Biochemist: Which surface does this minibinder cover on its target, a muconolactone isomerase domain-containing protein from a Chloroflexota bacterium?

Target: MMLFLVIATPQPARPSDVVVQRRKMWPWAQNILDLGHARSFYGRPGRGMAAVWDVEDNQMLHSYLNQQSEIMPANFQIFPMIDMDVDFVN

Starting binder: MIRRKLKILILLKDGTIVPLEAENVDKKDLDKLEKEFEKDATLETIKRILKIYAKIFSKQNPKYAEFFKNLDPEDVKDVFLKIEYEEN

Structure prediction before any mutation:
Amino acid sequence: MMLFLVIATPQPARPSDVVVQRRKMWPWAQNILDLGHARSFYGRPGRGMAAVWDVEDNQMLHSYLNQQSEIMPANFQIFPMIDMDVDFVN
Amino acid sequence: MIRRKLKILILLKDGTIVPLEAENVDKKDLDKLEKEFEKDATLETIKRILKIYAKIFSKQNPKYAEFFKNLDPEDVKDVFLKIEYEEN
Repeated sequence: MMLFLVIATPQPARPSDVVVQRRKMWPWAQNILDLGHARSFYGRPGRGMAAVWDVEDNQMLHSYLNQQSEIMPANFQIFPMIDMDVDFVN
Repeated sequence: MIRRKLKILILLKDGTIVPLEAENVDKKDLDKLEKEFEKDATLETIKRILKIYAKIFSKQNPKYAEFFKNLDPEDVKDVFLKIEYEEN
């Protein structure tokens, strides 16, 4: 399994299109979370988003990013995740 | 009663990714954070977001206070949030 942080910067869109895009994005993202192929989806300041992907290979990642672009056209930046020793507090 | 969990990522300019999570976060702090996330992604907005992060996470653990104290905002490329809700 491979971990990636993918940052999406949405391409310009009409406000009405953005509403439709956001409405479609949530069920799609939830399905991927349910399948275990992503660990989390995050918001960015402004309109963008990011996700931590947990996929078997690069082909699976590219397939999901193509699906994401069909919902909300965006430019993607892809960062391999490195192991971090960061304590989490409950 | 609604409990609020805050998940964040801090992306540094050198490519380092720092994931942090805080539980039972105060609604007022989350409201401030959400308002900043509605603004354009300027350096000043990111600096204000980092200060809110520091406040929230320092309440959780002194290790986080030290982390944010040593974090130079100029080294930060981007910030991300996810708020999760849980009802008792």

Structural biologist: A largely hydrophobic face of strands, including the target's L5, I7, Y42 and F79, plus its R44–G46 loop and its tail around F88. All structures and outcomes here are model predictions, untested by experiment.

Biochemist: The first round pairs V18I and E21Q in the binder's second strand. What happens?

Structural biologist: V18 has no stable contact, and E21 grazes the target's V89. Predicted binding is about level, so neither swap is kept. I18 reaches the target's F88, while Q21 has no regular partner.

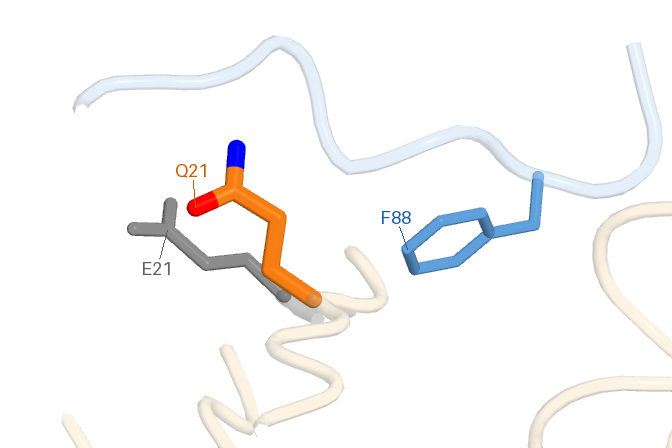
E21Q near the target's F88, with the old side chain gray, the new one orange and target residues blue. Dashes in these pictures mark polar contacts in a single prediction; the description keeps to bonds found in a majority of the models.

Biochemist: What about Y64M, in the third helix?

Structural biologist: Y64 hydrogen-bonds to the target backbone at F88 and V89. The modelled interaction holds steady. Methionine lacks the hydroxyl and only brushes V89, suggesting that this bonding is dispensable. Tyrosine stays.

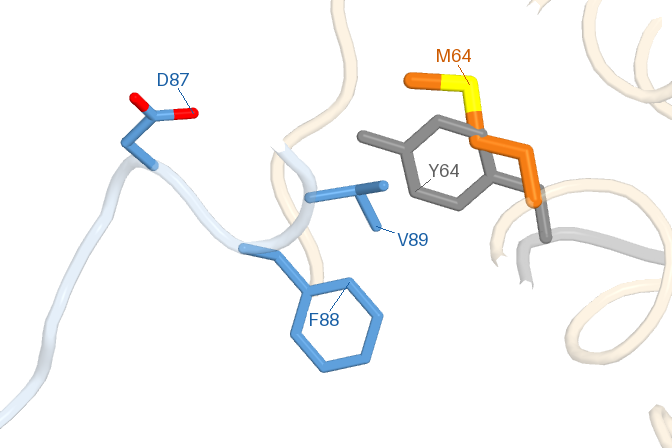
Y64M beside the target's D87, F88 and V89.

Biochemist: And V79Y with L81Y, in the third strand?

Structural biologist: V79 rests on the target's P45, and L81 forms a backbone hydrogen bond with its G43. The pair ranks about the same and is dropped. Y81 keeps that bond and meets P45, while Y79 skims the target's R44 and R47. New contacts elsewhere may be offset by the loss of backbone bonds from the binder's F37 and K39 to the target's G46.

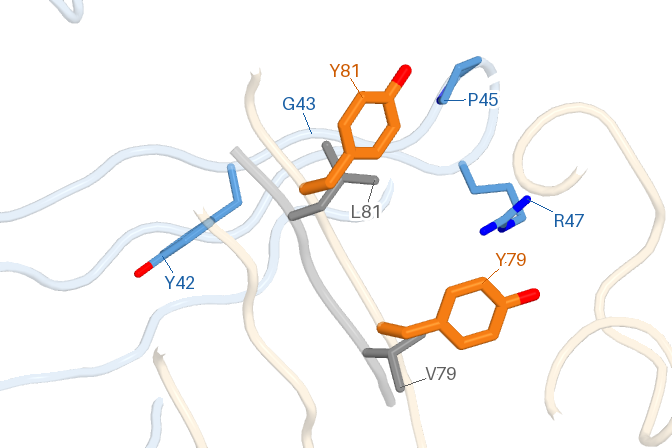
V79Y and L81Y with the target's Y42, G43, P45 and R47.

Biochemist: How do L20I and E21Y fare?

Structural biologist: These second-strand residues lightly touch the target's tail, L20 at V86 and F88, E21 at V89. The predicted effect is neutral, and neither is retained. I20 settles against F88 and Y21 gains a backbone-mediated hydrogen bond with the target's N90, without evident benefit.

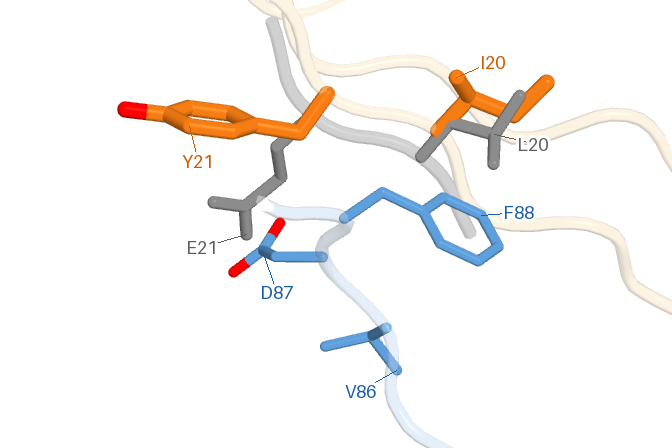
L20I and E21Y near the target's V86, D87 and F88.

Biochemist: What does A22S do?

Structural biologist: A22, further along that strand, has no lasting target contact. Expected affinity is essentially unchanged. Serine's hydroxyl finds no partner on the target either, and alanine remains.

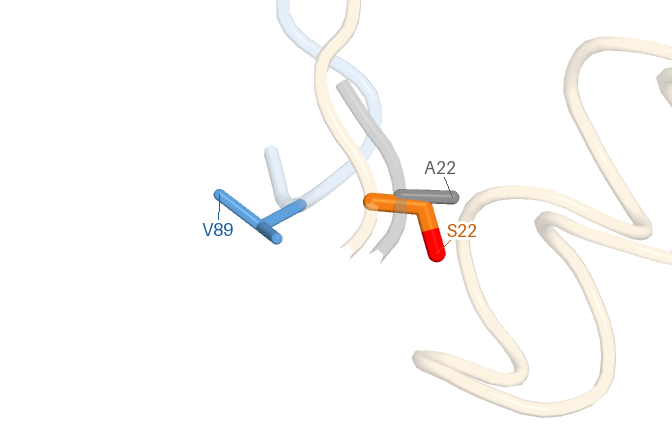
A22S with the target's V89.

Biochemist: And K39Y, in a binder loop?

Structural biologist: K39 bonds backbone to backbone with the target's G46. The variant ranks alongside the best design so far without replacing it. Tyrosine preserves the bond, which probably depends little on the side chain.

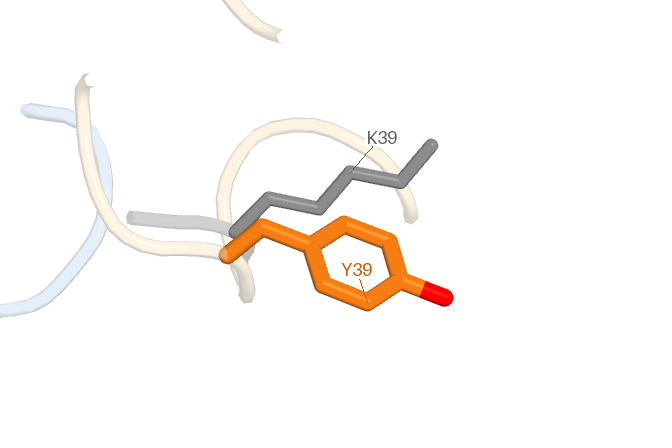
K39Y, with no target residue close enough to be drawn.

Biochemist: What about E21I?

Structural biologist: E21 has just its glancing contact with the target's V89. Predicted binding hardly moves, so glutamate stays. Isoleucine makes no persistent contact, suggesting that the charge matters little here.

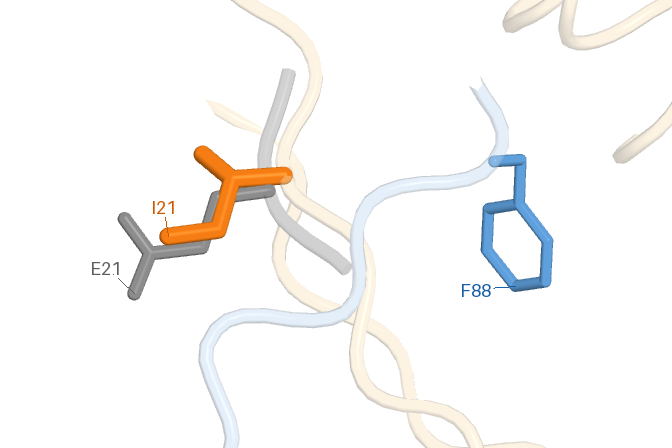
E21I near the target's F88.

Biochemist: And I8L together with E21D?

Structural biologist: I8, in the first strand, brushes the target's Y42, and E21 its V89. This is a poorer predicted binder and is discarded. It has no reliable placement on the target, so contacts cannot explain the result. Leucine and aspartate both favor strands less than the residues they replace, which could contribute, but neither can be singled out.

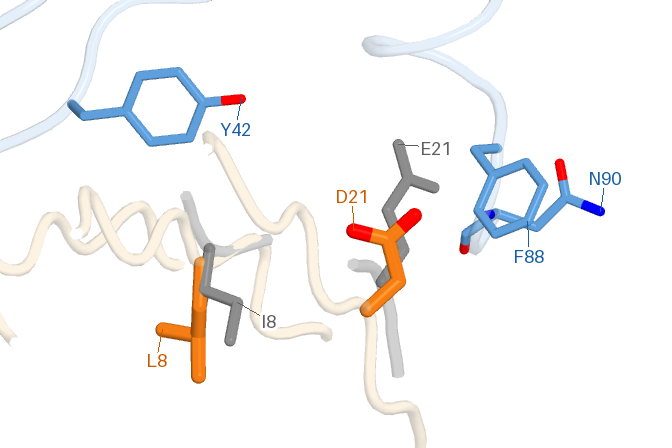
I8L and E21D with the target's Y42, F88 and N90.

Biochemist: How does L11I turn out?

Structural biologist: L11, also in the first strand, lies against the target's F79. The modelled interaction is comparable, and leucine is retained. Isoleucine leans on the target's I7 instead, apparently trading one hydrophobic partner for another.

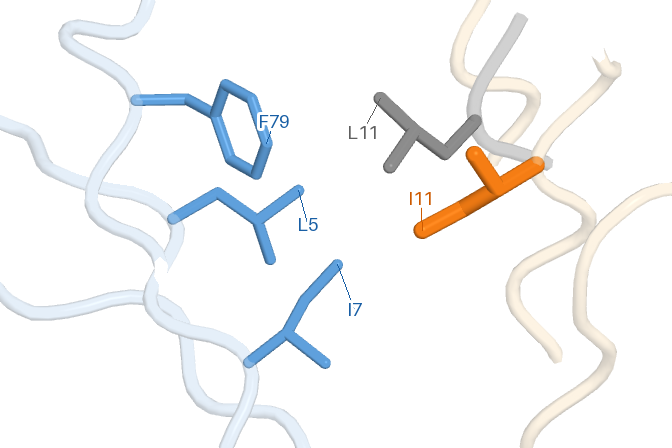
L11I among the target's L5, I7 and F79.

Biochemist: What about F37M, in the first helix?

Structural biologist: F37 covers the target's G43, R44 and P45 and bonds to the backbone of G46. The predicted effect is negligible, so the swap is set aside. Methionine preserves all but the G43 contact, which the binder's F80 picks up. A flexible hydrophobic chain seems able to replace the ring.

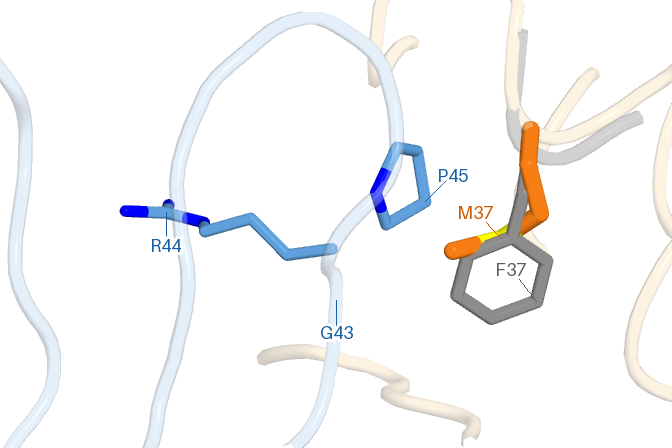
F37M against the target's G43, R44 and P45.

Biochemist: And K82F, in the third strand?

Structural biologist: K82 lies along the target's Y42. The swap is expected to reduce affinity and is rejected. The binding arrangement becomes uncertain, leaving no contacts to interpret. Perhaps a rigid ring cannot fit where lysine's flexible chain does.

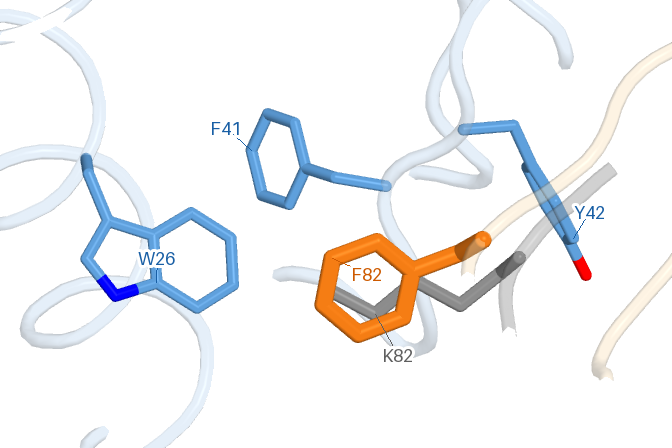
K82F near the target's W26, F41 and Y42.

Biochemist: What comes of D78E, in the same strand?

Structural biologist: D78 forms a salt bridge with the target's R44. The modelled interaction gets stronger, making this the best design so far. Glutamate keeps the bridge, and its extra methylene may allow a more comfortable geometry. Elsewhere, the binder's F67 meets the target's F88, while its I49 and V79 leave the target's P45.

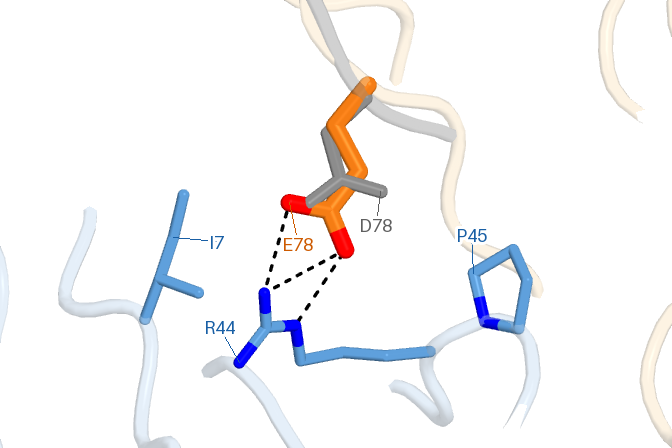
D78E with the target's I7, R44 and P45.

Biochemist: On that background, what do P19I and L81M do?

Structural biologist: P19, in the second strand, now sits against the target's V86, and L81 has its backbone bond to G43. The pair ranks better, and both are carried forward. I19 lightly touches the target's Y42, V52, M81 and F88. The binder's M81 keeps the G43 bond, while its F67 loses F88. Replacing proline restores a backbone NH and may regularize the strand, but either swap could be responsible.

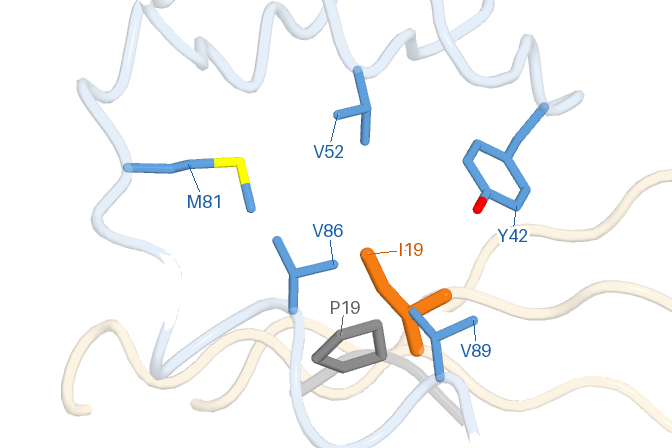
P19I among the target's Y42, V52, M81, V86 and V89.

Biochemist: Then I19M with K39R?

Structural biologist: I19 has those light contacts, and K39 its bond to the target's G46. Predicted affinity stays much the same, and neither is adopted. M19 nestles against the target's V52 and F88, and R39 preserves the bond. Closer packing brings no apparent gain in this combination.

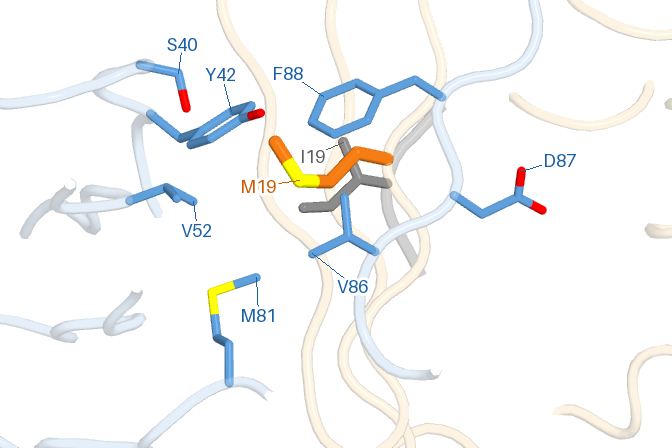
I19M with target residues including Y42, V52, M81 and F88.

Biochemist: What about F80L, in the third strand?

Structural biologist: F80 sits among the target's I7, Y42, R44 and A50. The swap is expected to enhance affinity and joins the best design so far. Leucine keeps all but I7, which the binder's E78 now reaches. The binder's I49 and V79 regain the target's P45, though its K82 leaves Y42. The smaller side chain may let the strand seat more snugly.

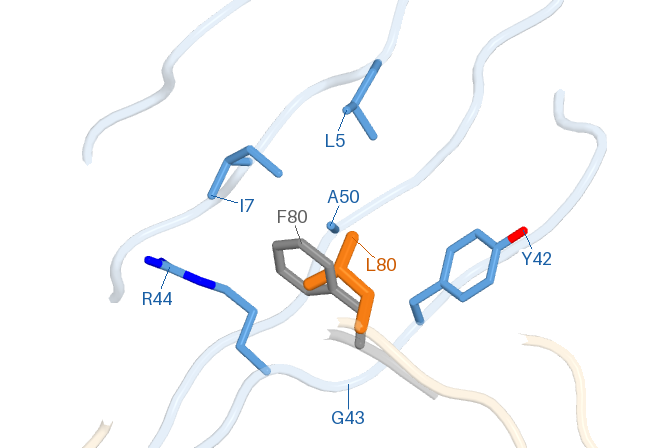
L80, from the F80L swap, among the target's L5, I7, Y42, G43, R44 and A50.

Biochemist: And D14S?

Structural biologist: D14 is in a binder loop with no consistent target contact. The ranking is much the same, so aspartate stays. Serine is equally unengaged, which probably explains the indifference.

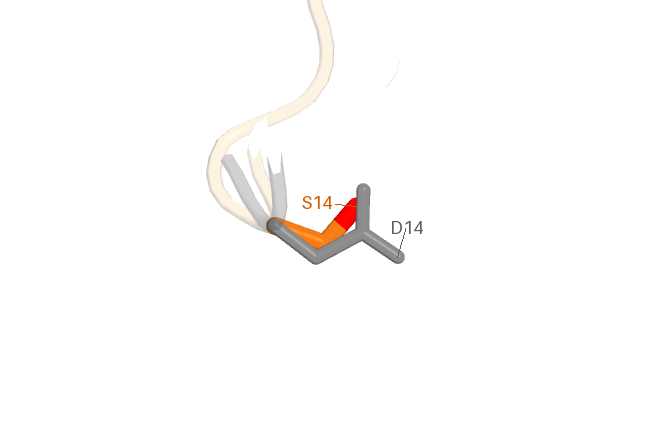
D14S, with no target residue near enough to be shown.

Biochemist: How about N61D with Y64L?

Structural biologist: N61, in a loop, grazes the target's F88, and Y64 now rests against that ring. The predicted effect is neutral, and both are left out. D61 and L64 make similar contacts, suggesting that an aliphatic side chain can serve at 64.

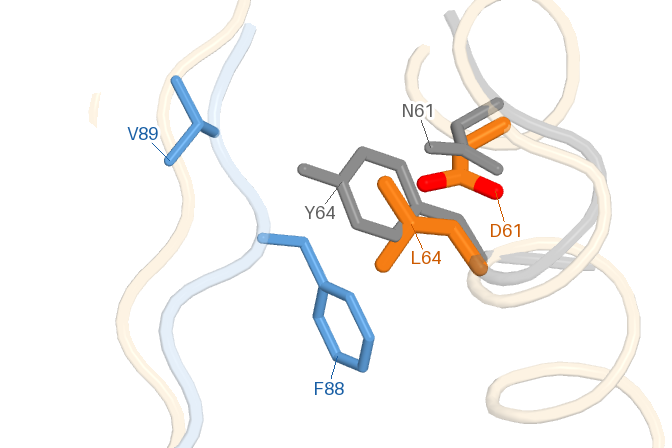
N61D and Y64L near the target's F88 and V89.

Biochemist: Which design is best overall, and what does this target want?

Structural biologist: The one carrying D78E, P19I, L81M and F80L. It ranks far better than the start, with a confidently predicted interface.

Final binder: MIRRKLKILILLKDGTIVILEAENVDKKDLDKLEKEFEKDATLETIKRILKIYAKIFSKQNPKYAEFFKNLDPEDVKEVLMKIEYEEN

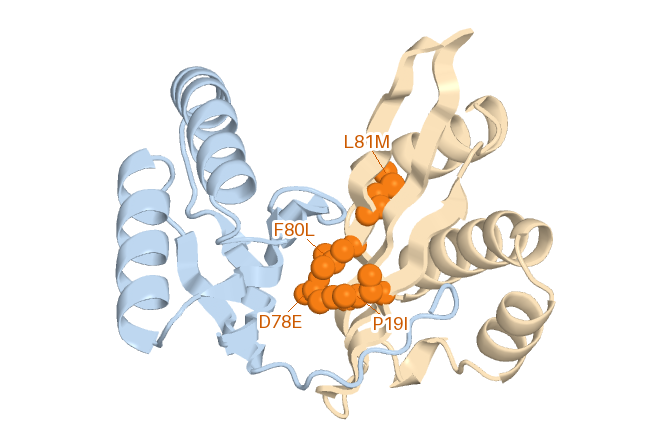
The final complex, target pale blue and binder pale orange, with side chains that differ from the start as orange spheres.

The predictions favor hydrophobic cover for the target's strands: the binder's L9, L11 and I17 over L5, Y42, F79 and M81, and leucine rather than phenylalanine at binder position 80, against Y42, R44 and A50. The target's R44 prefers glutamate to aspartate at binder position 78.

Along that target loop, the binder's F37, I49 and V79 cover P45, while backbone bonds join its M81 to G43 and its F37 and K39 to G46. The target's F88 takes nonpolar contact from the binder's L20, Y64 and F67.

In the binder, isoleucine at 19 and methionine at 81 are favored as a pair, while the swaps tried at 14, 22 and 39 offer little. The predictions argue against phenylalanine at 82 and against combining I8L with E21D.